# Mutating an antibody against Serratia DNA polymerase II

The target was DNA polymerase II from Serratia, possibly a single domain of it.

Target sequence: MSFNLANKTKEEMDKIYVDKEAAGVAFKERYYQPVIAEQVAASQPPHLQDYFFERLKVHRAYSKTLGRIAPPQEERK

Starting antibody Fv, numbered sequentially along each chain: VH: QVQLKESGPGLVAPSQSLSITCTVSGFSLTSYRVNWIRQPPGKGLEWLGMIRAGGTTRYNSALKSRLSITKDNSKSQVFLKMNSLQTDDTARYYCARGGPPKKGDKAFDYWGQGTLVTVSA VL: DIQMTQTTSSLSASLGDRVTISCRASHDIDDDLNWYQQKPDGTLKLLIYYADDLESGVPSRFSGSGSGTDYSLTISNLEQEDVATYFCQQGYSSQLTFGGGTKLEIK

All structures and mutation effects described here were computed, and none was measured in an experiment.

## Step 1: heavy K102P

Proline replaced heavy Lys102 in CDR-H3. The starting design, which served as the first parent, had no reliable placement on the target, so the lysine's contacts were unknown. The K102P variant was predicted to bind about as tightly as the parent and was not kept. Its placement was also uncertain.

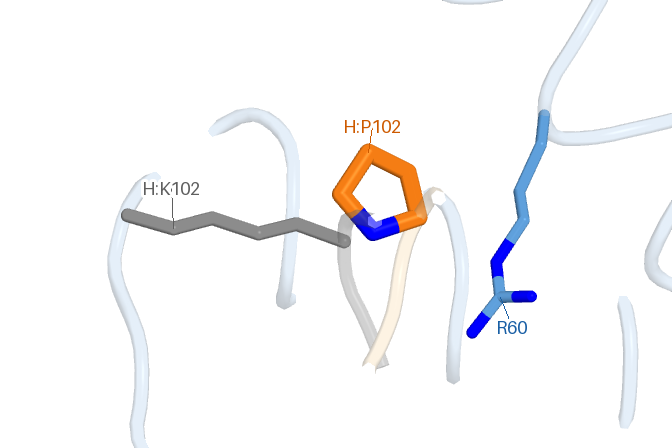
Heavy K102P with target Arg60, showing the old side chain in gray, the new one in orange and the target residue in blue. The close-ups each come from a single predicted structure, whose polar contacts are dashed; a bond that most other predictions lack is treated as absent in the text.

## Step 2: heavy R33E

Heavy Arg33 in CDR-H1, with no known partners yet, became glutamate. The predicted effect was weaker binding, so the parent stayed. Reversing the charge may have been unfavorable, but without a dependable pose, no contact could explain the result.

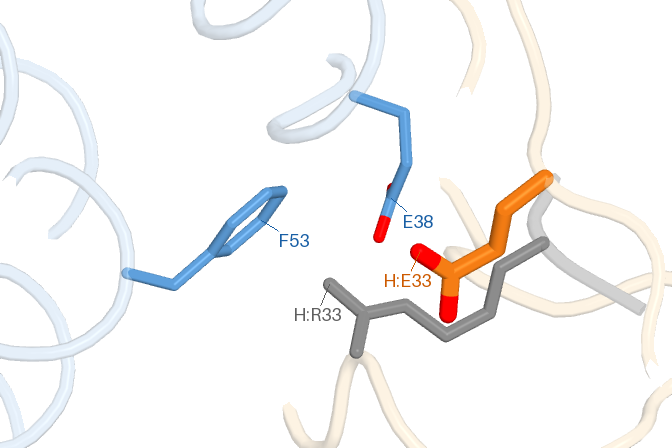
Heavy R33E with target Glu38 and Phe53.

## Step 3: heavy D105L

Heavy Asp105 in CDR-H3, whose contacts were likewise unresolved, became hydrophobic leucine. From what the model said, D105L likely diminished binding, and it was dropped. The pose remained uncertain, leaving only a hint that the acidic group was useful.

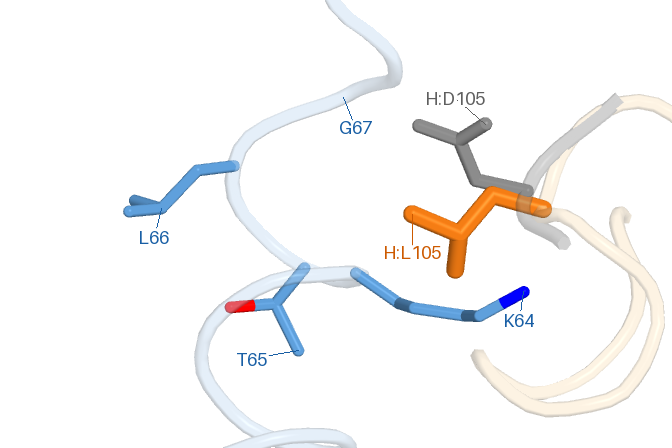
Heavy D105L, with the old binder laid onto the new pose, and target Lys64, Thr65, Leu66 and Gly67.

## Step 4: light Y92D

Aspartate replaced light Tyr92 in CDR-L3, another residue without assignable contacts. All told, the Y92D variant was predicted to bind more strongly, and it became the parent.

The antibody now took up a well-defined pose. Light Asp92 lay against target Lys57, forming a salt bridge and a backbone hydrogen bond with it. Pairing a carboxylate with this positive side chain probably helped settle the complex into one orientation.

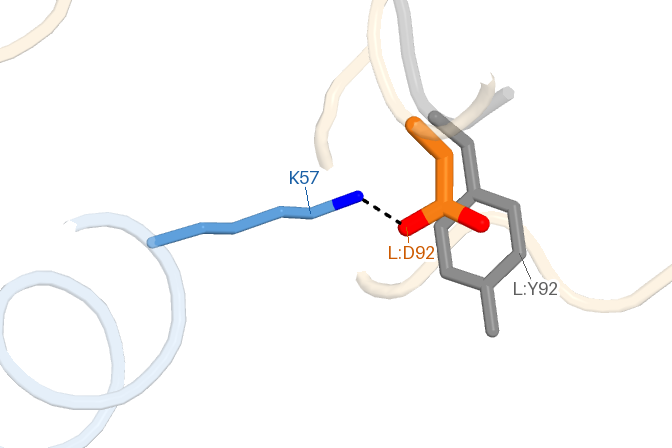
Light Y92D with target Lys57.

## Step 5: heavy K102Y

In the new parent, heavy Lys102 only grazed target Glu29 and Tyr32. It was changed to tyrosine. The computed call for K102Y was that binding went down, and the lysine stayed. The pose became unreliable again, perhaps because a bulky, rigid ring was hard to accommodate at this edge of the interface.

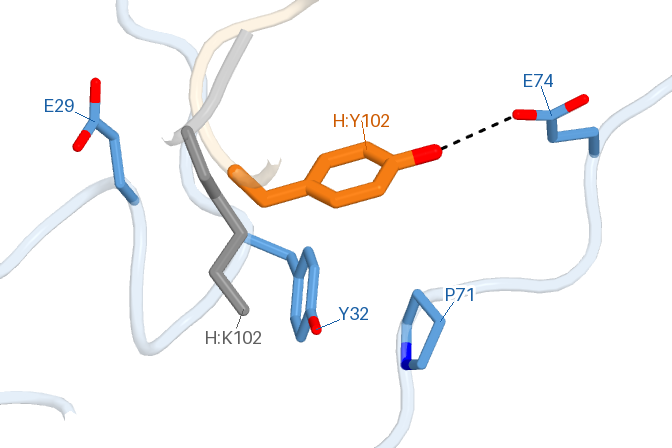
Heavy K102Y with target Glu29, Tyr32, Pro71 and Glu74.

## Step 6: heavy G54Q

Heavy Gly54 in CDR-H2, which brushed target Ala42, became glutamine. This mutation strongly disfavored binding in the model and was discarded. The antibody could no longer be placed with confidence. Glycine fits tight spaces and allows unusual backbone angles, so glutamine may have crowded the target or strained the loop.

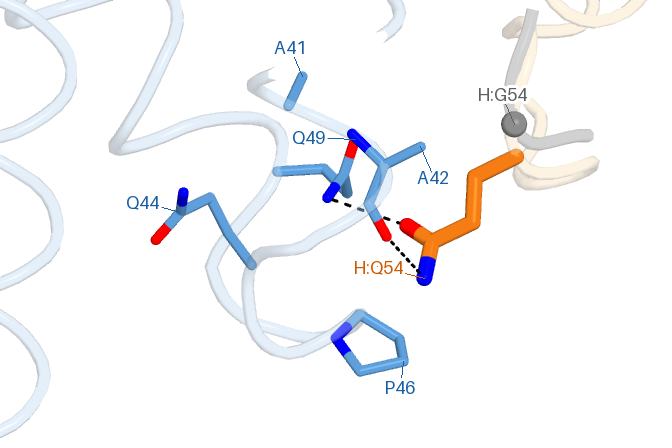
Heavy G54Q with target Ala41, Ala42, Gln44, Pro46 and Gln49.

## Step 7: heavy P101K

Heavy Pro101 in CDR-H3, in faint contact with target Glu29 and Arg60, became lysine. The P101K variant was expected to bind about as tightly as the parent, which was retained. The lysine found no lasting partner, although neighboring heavy Pro100 came to rest against target Ile36. Small losses and gains may have cancelled out.

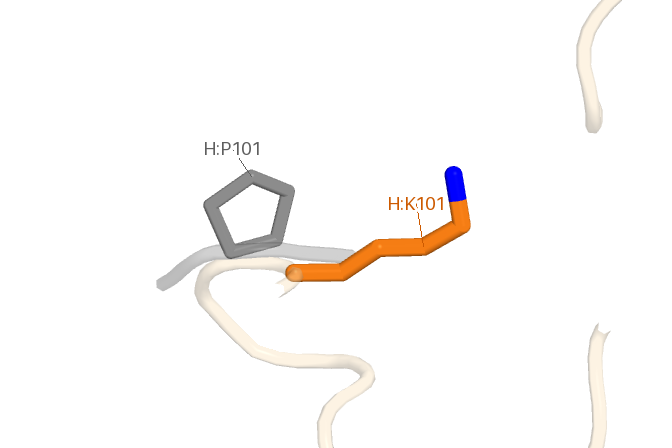
Heavy P101K, with no target residue close enough to be drawn.

## Step 8: heavy K103H

Histidine replaced heavy Lys103, a CDR-H3 residue with no consistent hold on the target. Binding was expected to get neither stronger nor weaker, and the parent stood. Histidine did not engage the target either, which fitted a position outside the contact surface.

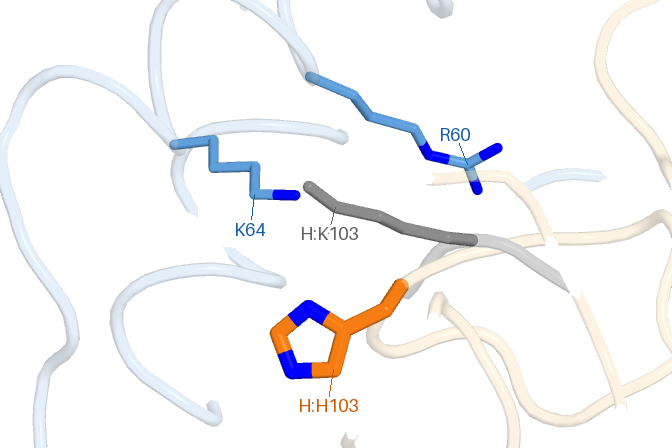
Heavy K103H with target Arg60 and Lys64.

## Step 9: heavy R58Y

Heavy Arg58 in CDR-H2, which formed a salt bridge with target Asp50, became tyrosine. According to the model, R58Y likely diminished binding, so the arginine was kept. The variant had no trustworthy pose. Tyrosine can donate a hydrogen bond but carries no positive charge, suggesting that the ionic pairing mattered here.

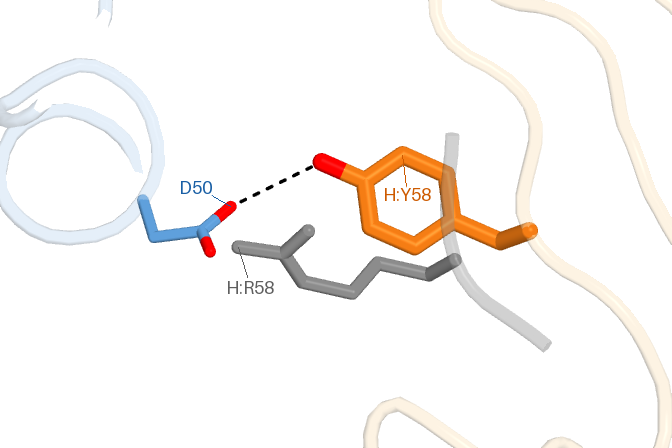
Heavy R58Y with target Asp50.

## Step 10: light Y50F

Light Tyr50 in CDR-L2 rested against target Lys64, and changing it to phenylalanine removed only its hydroxyl. Overall, the Y50F variant was predicted to bind much as the parent did and was not adopted. Phenylalanine made no persistent contact, so the packing against target Lys64 probably contributed little.

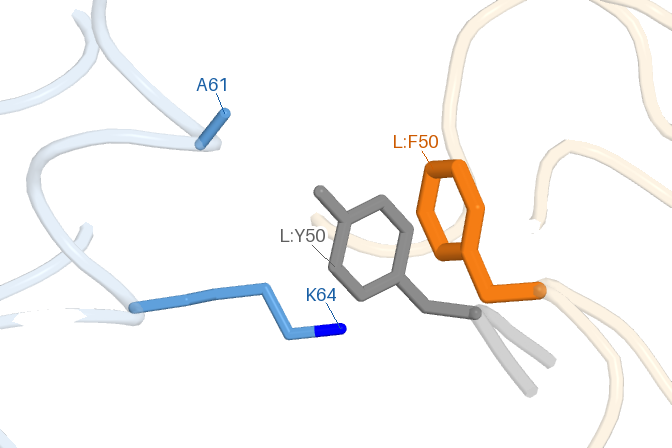
Light Y50F with target Ala61 and Lys64.

## Step 11: heavy D105Q

Heavy Asp105, now seen in a salt bridge with target Arg60, became glutamine. The call for D105Q was that predicted binding fell sharply, and it was rejected. The defined pose was lost too. Glutamine is polar but neutral, so this result and the earlier one with leucine pointed to a need for negative charge.

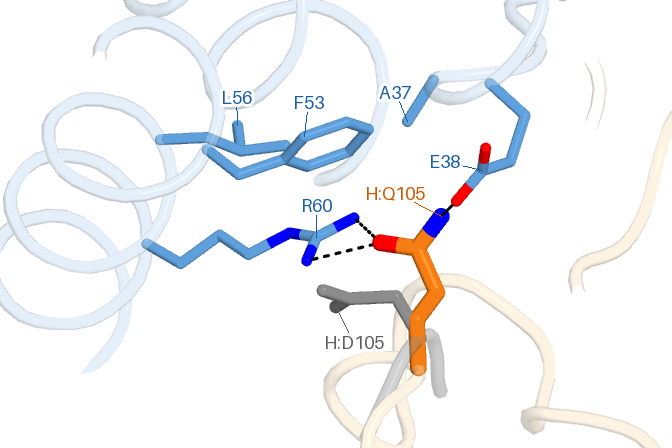
Heavy D105Q with target Ala37, Glu38, Phe53, Leu56 and Arg60.

## Step 12: heavy P101A

Alanine replaced heavy Pro101, removing the ring that skimmed target Glu29 and Arg60. The mutation had a roughly neutral influence on modelled binding and was not carried forward. Alanine made a backbone hydrogen bond to target Arg60, but that gain may have been offset by a more flexible loop.

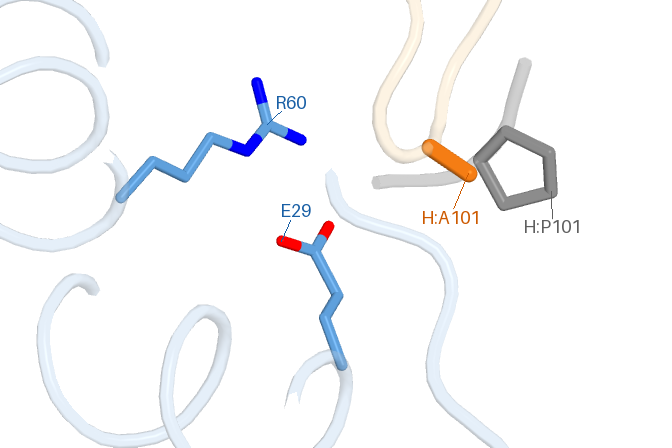
Heavy P101A with target Glu29 and Arg60.

## Step 13: heavy S31W

Heavy Ser31 in CDR-H1 sat against target Ile36 and hydrogen-bonded to target Gln39. It became tryptophan. The S31W variant was predicted to bind less tightly than the parent and was set aside. No clear pose emerged. The large indole probably did not fit where serine had made a close polar contact.

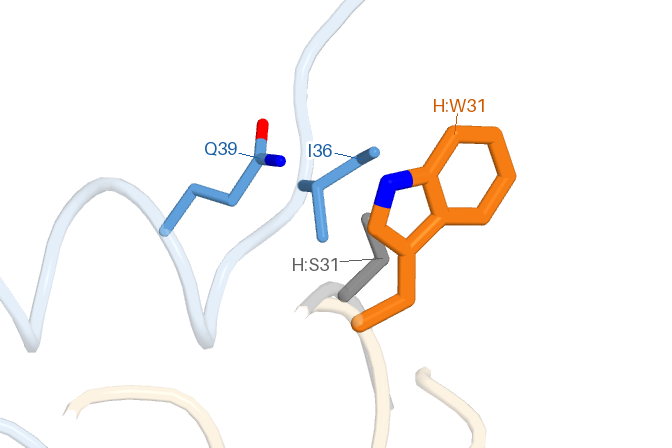
Heavy S31W with target Ile36 and Gln39.

## Step 14: heavy K102E

Glutamate reversed the charge of heavy Lys102, which lay just within reach of target Glu29 and Tyr32. The computed effect was little change in binding, so the parent remained. Glutamate formed no stable contact. Since opposite charges fared alike, charge seemed unimportant at this position.

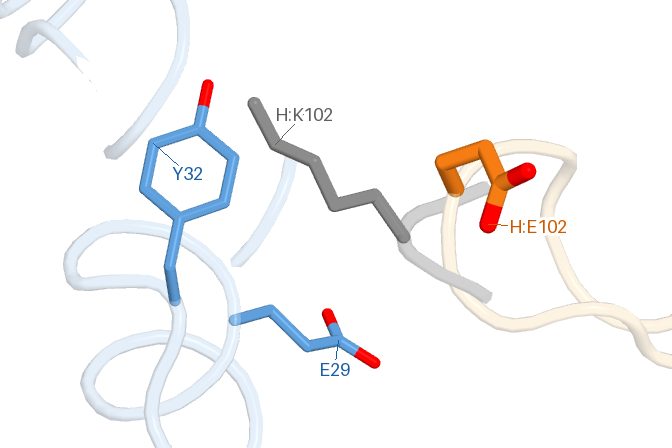
Heavy K102E with target Glu29 and Tyr32.

## Step 15: heavy D105E

Heavy Asp105, the salt-bridge partner of target Arg60, was lengthened by one methylene to glutamate. By the model's account, D105E likely enhanced binding, and it joined light Y92D in the parent.

Heavy Glu105 kept the salt bridge and also packed against target Phe53. Elsewhere, heavy Thr56 gained a hydrogen bond to target Gln49, while heavy Arg52 lost its packing against target Phe53 and light Asp92 lost its backbone hydrogen bond to target Lys57. Unlike leucine and glutamine, glutamate preserved the charge, and its extra reach probably let it serve both target residues.

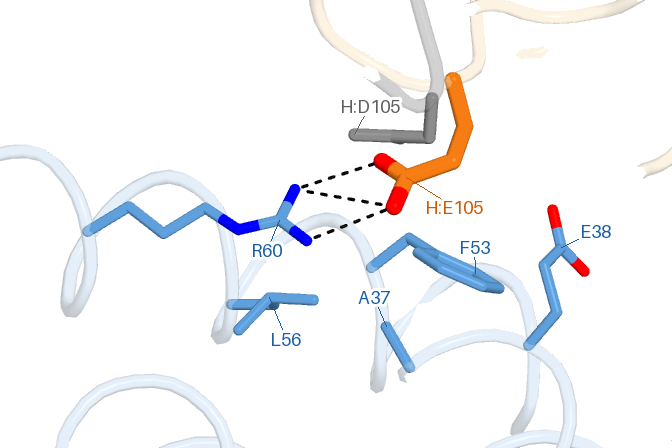
Heavy D105E with target Ala37, Glu38, Phe53, Leu56 and Arg60.

## Step 16: heavy R52Y

Heavy Arg52 in CDR-H2 lay against target Gln49 and formed a salt bridge with target Asp50. It became tyrosine. All told, the R52Y variant was computed to bind more strongly, and it took over as the parent.

Heavy Tyr52 packed against target Gln49 and Phe53 and hydrogen-bonded to target Asp50, although light Asp32 lost its packing against target Lys57. The ring probably suited the target's aromatic surface while the hydroxyl preserved a polar link. The same substitution had fared worse at heavy position 58, so two arginines sharing a partner did not share a preference.

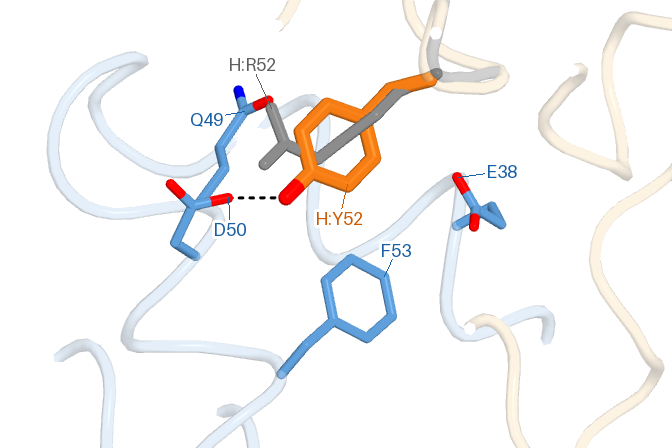
Heavy R52Y with target Glu38, Gln49, Asp50 and Phe53.

## Step 17: heavy P101K

Lysine again replaced heavy Pro101, which in this parent packed against target Glu29 and Arg60. This time the call was that predicted binding dropped steeply, and the proline stayed.

The lysine touched only target Glu29. Heavy Ser31 gained a hydrogen bond to target Gln39, but heavy Thr30 lost its backbone hydrogen bond to that residue, and heavy Arg58 lost its hydrogen bond to the backbone of target Pro46. The mutation had been neutral in step 7, so the intervening changes had apparently made the interface more dependent on the proline.

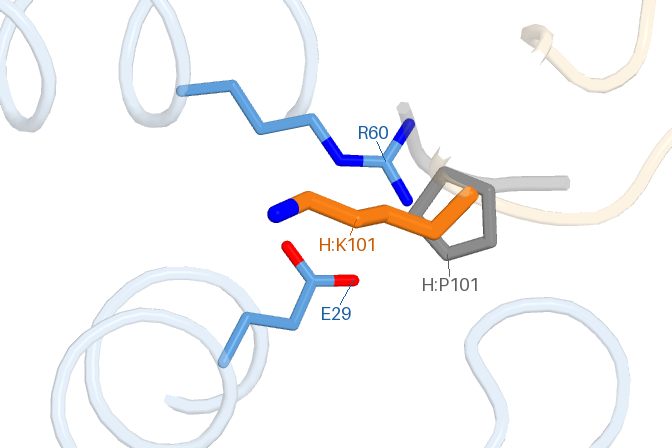
Heavy P101K with target Glu29 and Arg60.

## Step 18: heavy K103Q

Heavy Lys103, still without a regular partner on the target, became glutamine. This mutation within CDR-H3 was predicted to favor binding and was kept. Glutamine made no lasting contact either, so its contacts did not explain the gain. An indirect effect on the loop was possible, though histidine had made little difference here in an earlier parent.

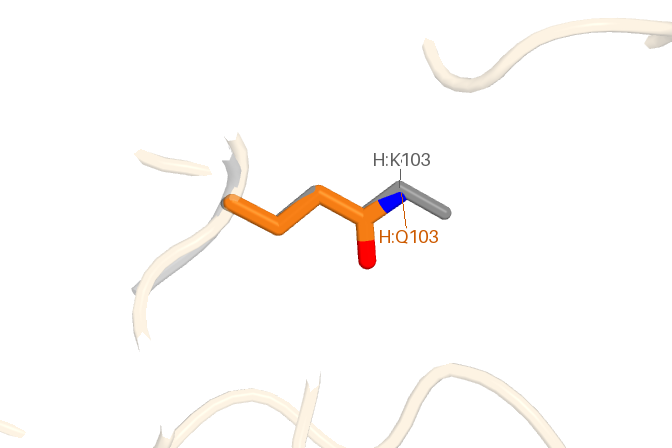
Heavy K103Q, with no target residue close enough to be drawn.

## The final design and what the target wants

The best design carried light Y92D + heavy D105E + heavy R52Y + heavy K103Q. It was predicted to bind far better than the start, with a confidently modelled interface.

Final sequence: VH: QVQLKESGPGLVAPSQSLSITCTVSGFSLTSYRVNWIRQPPGKGLEWLGMIYAGGTTRYNSALKSRLSITKDNSKSQVFLKMNSLQTDDTARYYCARGGPPKQGEKAFDYWGQGTLVTVSA VL: DIQMTQTTSSLSASLGDRVTISCRASHDIDDDLNWYQQKPDGTLKLLIYYADDLESGVPSRFSGSGSGTDYSLTISNLEQEDVATYFCQQGDSSQLTFGGGTKLEIK

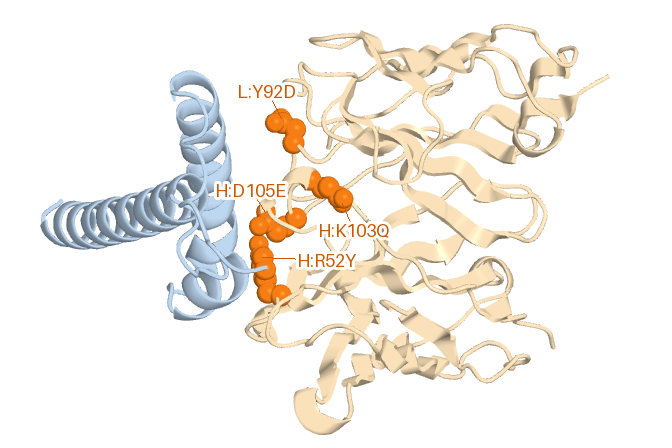
The whole final complex, with the target in pale blue, the binder in pale orange and the side chains that differ from the start as orange spheres.

The predictions favored acidic side chains facing the target's basic residues. Light Asp92 and Asp32 both paired with target Lys57. Heavy position 105 did best as glutamate, which bridged to target Arg60 and reached target Phe53.

Opposite the target's acids, they favored arginine at heavy positions 33 and 58, paired with target Glu38 and Asp50 respectively. Heavy position 52 preferred tyrosine, with a ring for target Gln49 and Phe53 and a hydrogen bond for target Asp50. Heavy Thr30, Ala53 and Thr56 added hydrogen bonds to target Gln39, Glu38 and Gln49, the first two through the backbone. Heavy Pro101 rested on target Glu29, and glutamine was favored at heavy position 103 for no evident structural reason.

In the heavy chain, the predictions argued against neutralizing position 105, reversing the charge of Arg33 or trading Arg58 for tyrosine. They also disfavored added bulk at Gly54 and Ser31, tyrosine at position 102, and lysine at position 101 once the proline there had settled against the target.